Interviewer: The target is a lysozyme inhibitor from Massilia: MAAATCSLLPAGAESLCAPHEPVVFACHVGTKIVSLCRPAEGEGVLSYRFGRPAALEMRYPEPGRPVRSAFTVSTLPLVGGGETTVAFERGGYTYTVYSRVARGADGATPEFEDGLLVKRRGKVVSKLRCEDGGEGFREPVAEWKMK

The starting binder is a nanobody: EVQLVESGGGLVQPGGSLRLSCAASGRISSNAVMAWYRQAPGKGRELVAGILADGLTDYADSVKGRFTISRDNAKNTLYLQMNSLRPEDTAVYYCVAQRLPGGSSSGELYFGKRYWGQGTLVTVSS

The two are predicted to dock like this:
């Protein structure tokens, strides 16, 4: 008898960060994973990763091409909550990793939502919601982005 | 660091009542959102009830009028009173808390970390 579905426990999402890298953000979006990783040593430069563990689709900043102040951190108060975002621009697209709690669309029910929003020229081209009850941003993101 | 521990789950017949507790081991800021989620077997997690950062309480439509969320600041504990229980309320119930950015400035204003309890099982069955 397989009991895998009955044995699932809430846990932090699998990540695309290397074993030595602290995981700042990670969640599943379908078969893929969104991650923000920071270096193990000293400097607080984030690395964004998207794809499958065996098939990375995107890494920003590109290896060997450092970008100072590559990410913009924003905090937005919301009715009954707030939202933190970490965003970057690449190839005419804006990629925004977010963690949010606010009133839902019906105005009565609070919602926790983590995800990835991709825009081009101000238009939403993709919105991927995390599926795994994530932990939001696991470390203060603003303290190391500026290096 | 906040640790959340749920208790009060168990087996109850339809129409019965249970009271869930969530004891927090660390200090809970007044600007934290706290909530109860539940997860039925083979299904995703769904929100049940919350106490929003502005102090308002709110409920999923499926539990309105039957469930009451409350918070005892002196005991650092969140409660969920569940009345008129139905078989579809069967799930593992989780406590969640998140400190929000805003208000007093600190490193934690940018943290956005969400804390989950281990869960307590509620079974509603005849």
């Amino acid at each position: 008898m397989a009991a895998a579905t009955c044995s699932l426990l809430p846990a932090g999402a699998e990540s695309l960060c290397a074993p030595h890298e602290p995981v700042v953000f990670a969640c599943h979006v379908g078969t893929k994973i969104v991650s923000l990783c920071r270096p193990a040593e000293g400097e607080g430069v984030l690395s964004y990763r998207f794809g499958r563990p065996a098939a990375l689709e995107m890494r920003y900043p590109e290896p060997g091409r450092p970008v100072r102040s590559a990410f913009t951190v924003s905090t937005l108060p919301l009715v009954g909550g707030g939202e933190t975002t970490v965003a970057f621009e690449r190839g005419g697209y804006t990629y925004t990793v977010y963690s949010r709690v606010a009133r839902g669309a019906d105005g009565a029910t609070p919602e926790f939502e983590d995800g990835l929003l991709v825009k081009r020229r101000g238009k939403v081209v993709s919105k991927l919601r995390c599926e795994d009850g994530g932990e939001g941003f696991r470390e203060p993101v603003a303290e190391w982005k500026m290096k | 660091e906040v640790q959340l521990v749920e208790s009060g789950g168990g087996l109850v017949q339809p129409g019965g009542s249970l009271r869930l507790s969530c004891a927090a081991s660390g200090r809970i800021s007044s600007n934290a959102v706290m909530a109860w989620y539940r997860q039925a077997p083979g299904k995703g997690r769904e929100l049940v009830a919350g106490i929003l950062a502005d102090g308002l309480t709110d409920y999923a439509d499926s539990v309105k009028g039957r469930f009451t969320i409350s918070r005892d600041n002196a005991k650092n504990t969140l409660y969920l009173q569940m009345n008129s229980l139905r078989p579809e309320d069967t799930a593992v119930y989780y406590c969640v808390a998140q400190r929000l950015p805003g208000g007093s400035s600190s490193g934690e204003l940018y943290f956005g970390k969400r804390y989950w309890g281990q869960g307590t099982l509620v079974t509603v069955s005849s």

Where do they meet?

Designer: Binder V33, Y37, V96 and Q98 surround target F112, on a strand. CDR2 lies against target A108 to P110, while CDR3 reaches the target loops around G81 and E135. Numbering is sequential along each chain. Every structure and outcome here is computed, not measured.

Interviewer: What do L56->S in CDR2 and L100->F in CDR3 do?

Designer: They are predicted to be beneficial, and this mutant becomes the incumbent, the base for further replacements. S56 hydrogen-bonds to target R103, which leucine only grazed. F100 extends from target G81 onto G82, E83, R100 and V101, plausibly because a flat ring suits a glycine-rich surface. Either replacement could be responsible.

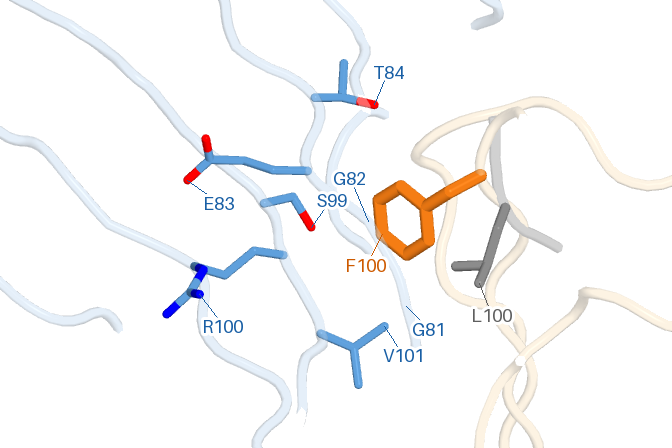
L100->F beside target G81 to E83, R100 and V101, with the old side chain gray, the new orange and target residues blue. Each close-up shows one of several predicted models, with close polar atoms joined by dashes; a bond that most other predictions lack is treated as absent in the text.

Interviewer: And F111->Y with G112->P, in CDR3?

Designer: That mutant comes out behind in the prediction. Y111 meets target P140, but proline, lacking an amide hydrogen, loses glycine's backbone hydrogen bond to target F137. Binder K113 picks up such a bond, apparently without compensating.

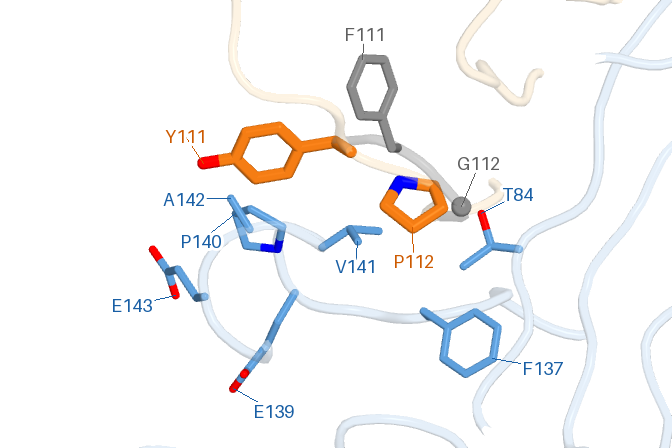
F111->Y and G112->P near target T84, F137 and P140.

Interviewer: What about L52->S and D54->Y in CDR2?

Designer: They are predicted to be strongly deleterious. Serine keeps leucine's contact with target G80 but loses R103 and P110, and Y54 finds no lasting partner. Binder S56 also loses its hydrogen bond, suggesting that bulk at 52 supports its neighbors.

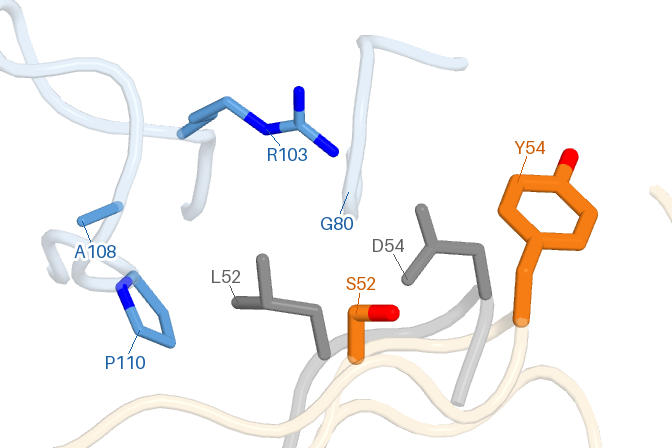
L52->S and D54->Y near target G80, R103 and P110.

Interviewer: How does L52->Q fare with R114->E in CDR3?

Designer: It is predicted to destabilize the complex severely, and no reliable binding arrangement emerges. In the incumbent, binder R114 forms a salt bridge with target D114 and hydrogen-bonds to S99 and the G134 backbone. Glutamate would probably repel that aspartate.

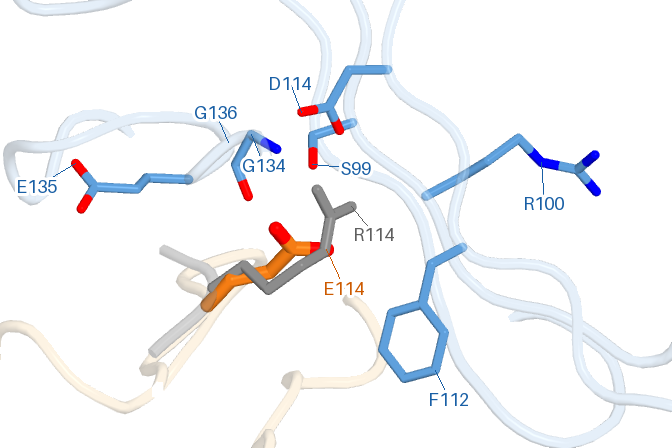
R114->E laid onto the incumbent's pose, near target S99, D114 and G134.

Interviewer: And the CDR2 pair D58->T and Y59->I?

Designer: They are predicted to be neutral, so the incumbent stays. Position 58 trades target A108 and T109 for P110, and I59 loses tyrosine's faint touch on T109. The binder shifts and its R45 gains a salt bridge with target E135, so gains may offset losses.

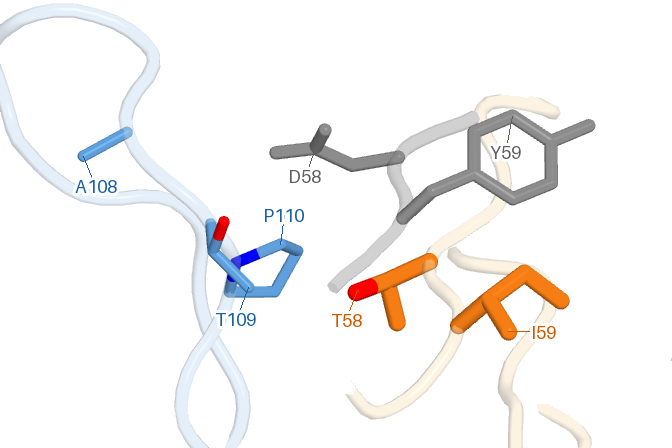
D58->T and Y59->I beside target A108, T109 and P110.

Interviewer: What follows from Q98->M and Y110->F in CDR3?

Designer: The mutant falls far behind in the prediction. Methionine touches target V101 but cannot replace glutamine's hydrogen bond to S99, while F110 loses tyrosine's contact with target P140. The binder also shifts, which obscures the cause.

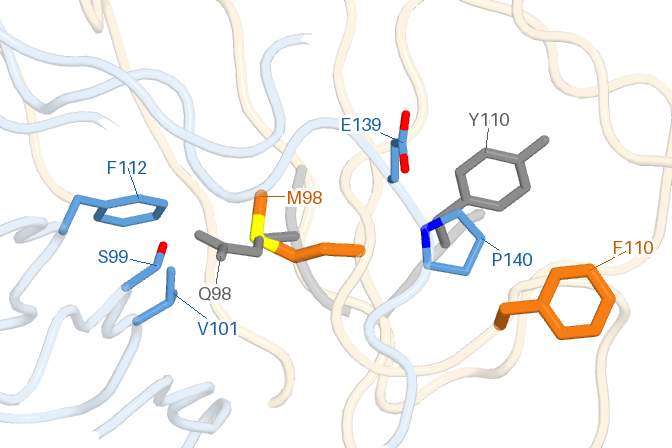
Q98->M and Y110->F with target S99, V101 and P140.

Interviewer: Suppose Y59->W comes with K113->E in CDR3?

Designer: That is predicted to be very harmful. W59 gains a backbone hydrogen bond with target T109, and E113 lies against target R138 as lysine did, so the contacts explain little. Repulsion from nearby target E135 and E139 is one possibility.

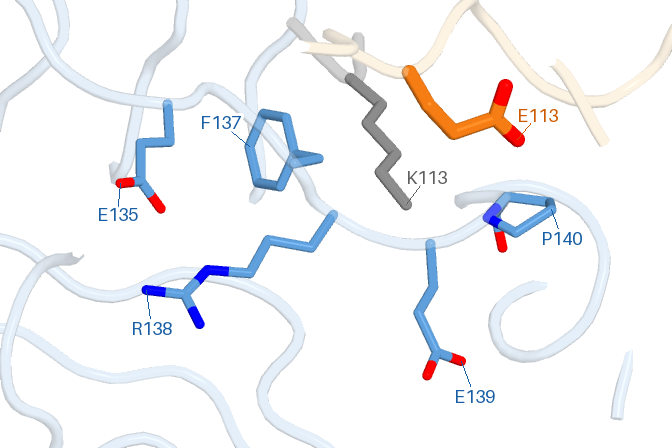
K113->E among target E135, R138 and E139.

Interviewer: How about D58->S with R114->Y?

Designer: Severe destabilization is predicted, with no dependable placement of the binder. Serine offers less surface to target A108 and T109, but the likelier problem is that tyrosine cannot form arginine's salt bridge.

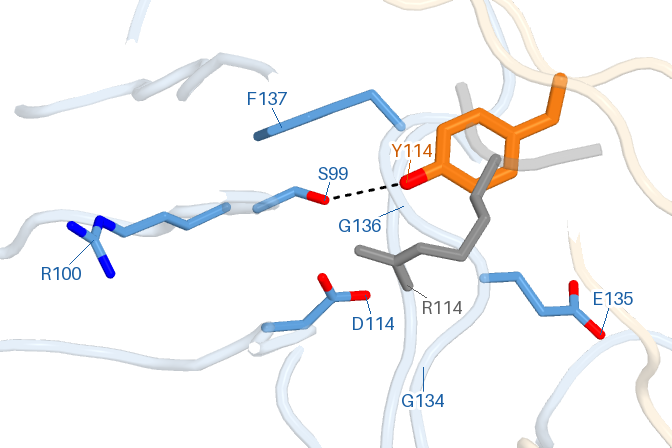
R114->Y near target S99, D114 and E135.

Interviewer: And L52->F with F111->L?

Designer: This pair is predicted to stabilize the complex, and both enter the incumbent. F52 keeps target G80, R103 and P110 and adds A108 as the binder shifts. L111 only brushes target T84, so the larger ring at 52 is the more plausible contributor, though it is not isolated.

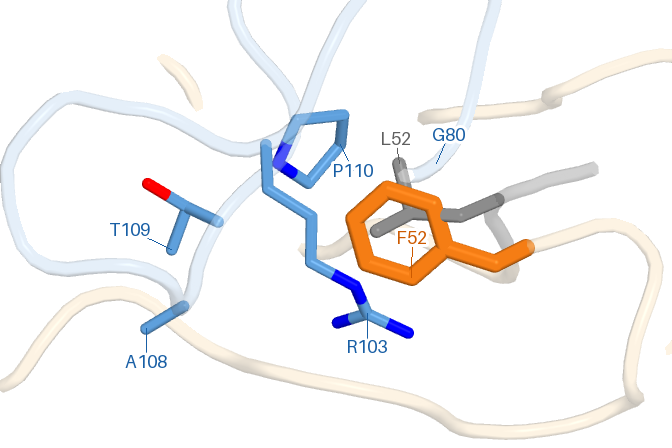
L52->F against target G80, R103, A108 and P110.

Interviewer: What happens with F52->V and S56->E?

Designer: They come out far behind in the prediction. Valine loses target A108, while E56 replaces the hydrogen bond to target R103 with a salt bridge. That pairing looks attractive, but it may not repay the lost packing or the cost of stripping water from a charge.

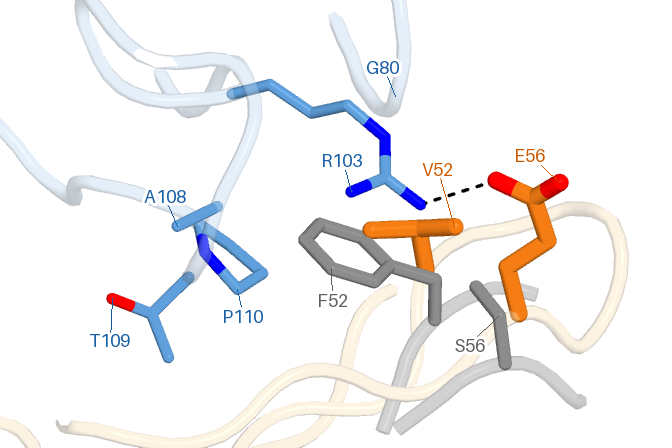
F52->V and S56->E near target R103, A108 and P110.

Interviewer: What of F52->A with R114->L?

Designer: The prediction is strongly deleterious, and the binder's position is uncertain. Alanine removes the ring that covers target P110, and leucine has no polar group for target S99 or D114. Both patches probably suffer.

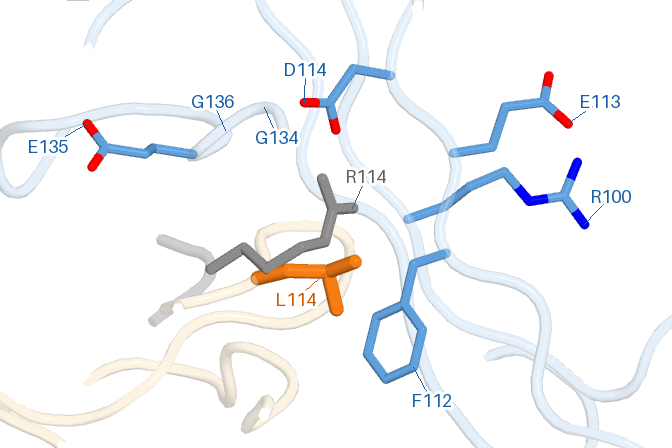
R114->L laid onto the incumbent's pose, near target F112, D114 and E135.

Interviewer: In CDR1, what do V33->N and A35->Y do?

Designer: They are predicted to be very harmful. N33 gives up valine's contacts with target V101, P110 and F112. Y35 touches F112 as alanine did, but binder Q98 loses target S99 and F112. Added polarity, crowding or both may spoil this hydrophobic patch.

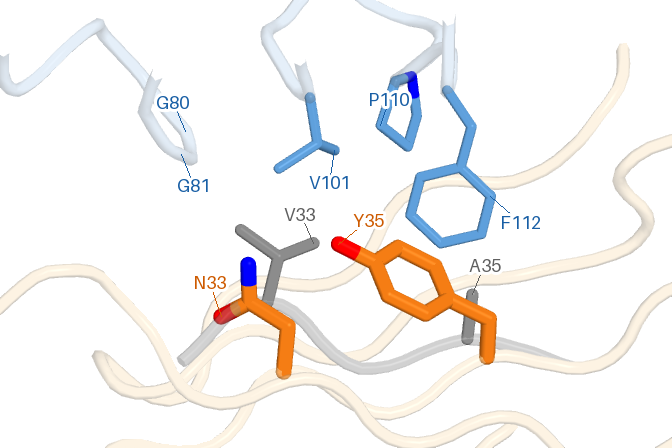
V33->N and A35->Y around target V101, P110 and F112.

Interviewer: And P101->Q with R114->N, in CDR3?

Designer: They are predicted to destabilize the complex greatly, leaving no trustworthy geometry. The incumbent's proline rests on target T75 and G82, a fit glutamine may disturb. Asparagine is uncharged and probably too short for arginine's partners.

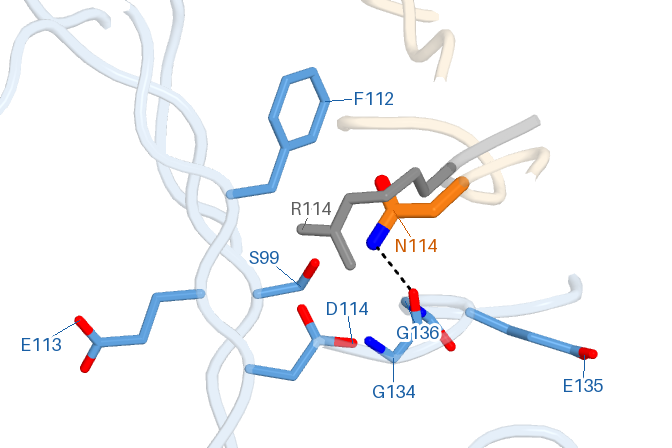
R114->N near target S99, D114 and G134.

Interviewer: How does F52->M do alongside R114->E?

Designer: It lands far behind in the prediction, again without a credible arrangement. Methionine stays hydrophobic but gives up the ring, and glutamate would face target D114. Every mutant replacing binder R114 fares this way, which implicates the arginine, although each carries another replacement.

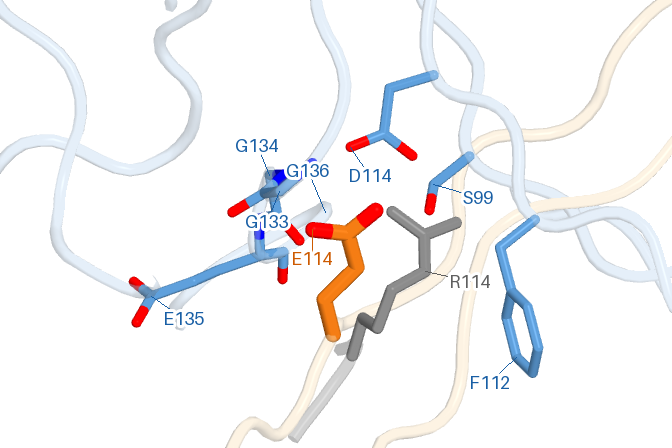
R114->E laid onto the incumbent's pose, beside target F112, D114 and E135.

Interviewer: What about F100->Q and G112->L?

Designer: They are predicted to be deleterious. Q100 hydrogen-bonds to the backbone of target G81 but loses G82. L112 keeps the backbone bond to target F137 and adds T84, yet the binder shifts and its Y110 leaves target P140. The new contacts apparently do not cover the losses.

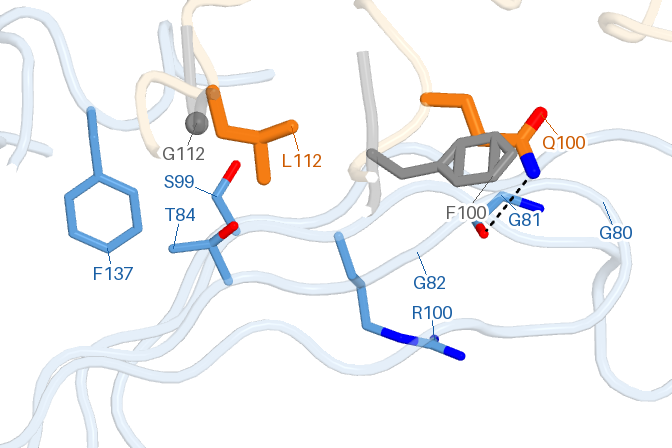
F100->Q and G112->L with target G81, G82, T84 and F137.

Interviewer: And L109->F with Y110->I, in CDR3?

Designer: They are predicted to be helpful, and the incumbent takes both. I110 lies against target E139 as well as tyrosine's partner P140, and binder F100, P101 and K113 gain contacts. Neither residue at 109 steadily touches the target, so any effect there is presumably indirect.

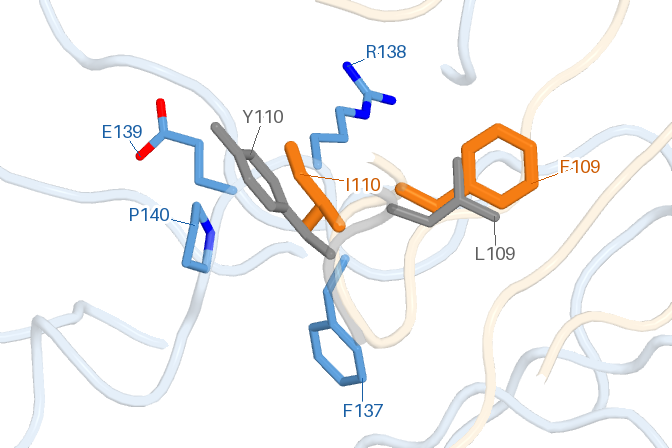
L109->F and Y110->I near target E139 and P140.

Interviewer: What comes of V33->D with L111->F?

Designer: The pair is predicted to be strongly deleterious. D33 loses target P110 and puts a charge against hydrophobic V101 and F112, which is probably costly. F111 loses leucine's slight contacts with target T75 and T84.

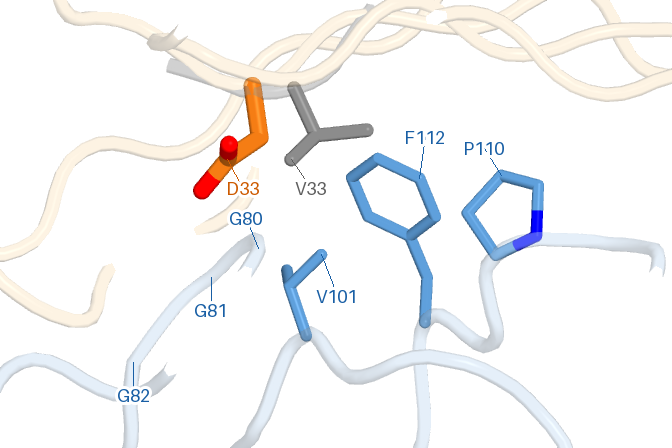
V33->D beside target V101, P110 and F112.

Interviewer: Which design is best overall?

Designer: The one carrying L52->F, L56->S, L100->F, L109->F, Y110->I and F111->L. It comes out far ahead of the start in the prediction, with a confidently modelled interface: EVQLVESGGGLVQPGGSLRLSCAASGRISSNAVMAWYRQAPGKGRELVAGIFADGSTDYADSVKGRFTISRDNAKNTLYLQMNSLRPEDTAVYYCVAQRFPGGSSSGEFILGKRYWGQGTLVTVSS

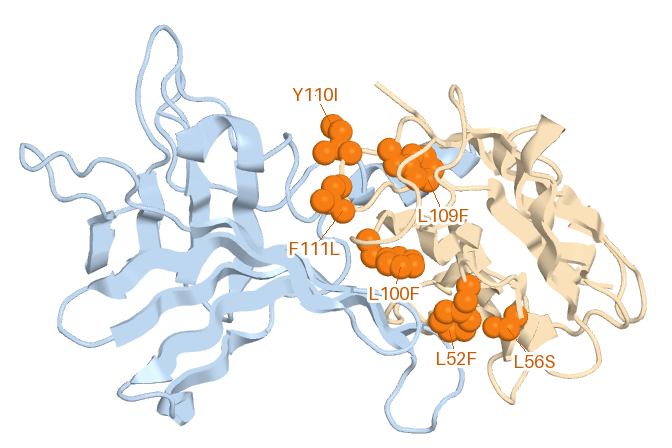
The final complex, with the target pale blue, the binder pale orange and side chains that differ from the start as orange spheres.

Interviewer: So what does this target want from a binder?

Designer: The predictions favor arginine at binder 114, bridging to target D114 and hydrogen-bonding to S99 and the nearby backbone. Around target F112 they favor compact hydrophobic residues at binder 33 and 35, with glutamine at 98 reaching target S99. Phenylalanine suits binder 52 and 100, on the surfaces around target G80 to G82. Serine at binder 56 suits target R103, and isoleucine at binder 110 suits target E139 and P140.

They disfavor replacing binder R114, shrinking 52, making 33 polar, putting an acid at 113, or exchanging G112 for proline or leucine. Because the replacements come in pairs, each single-position preference remains an inference.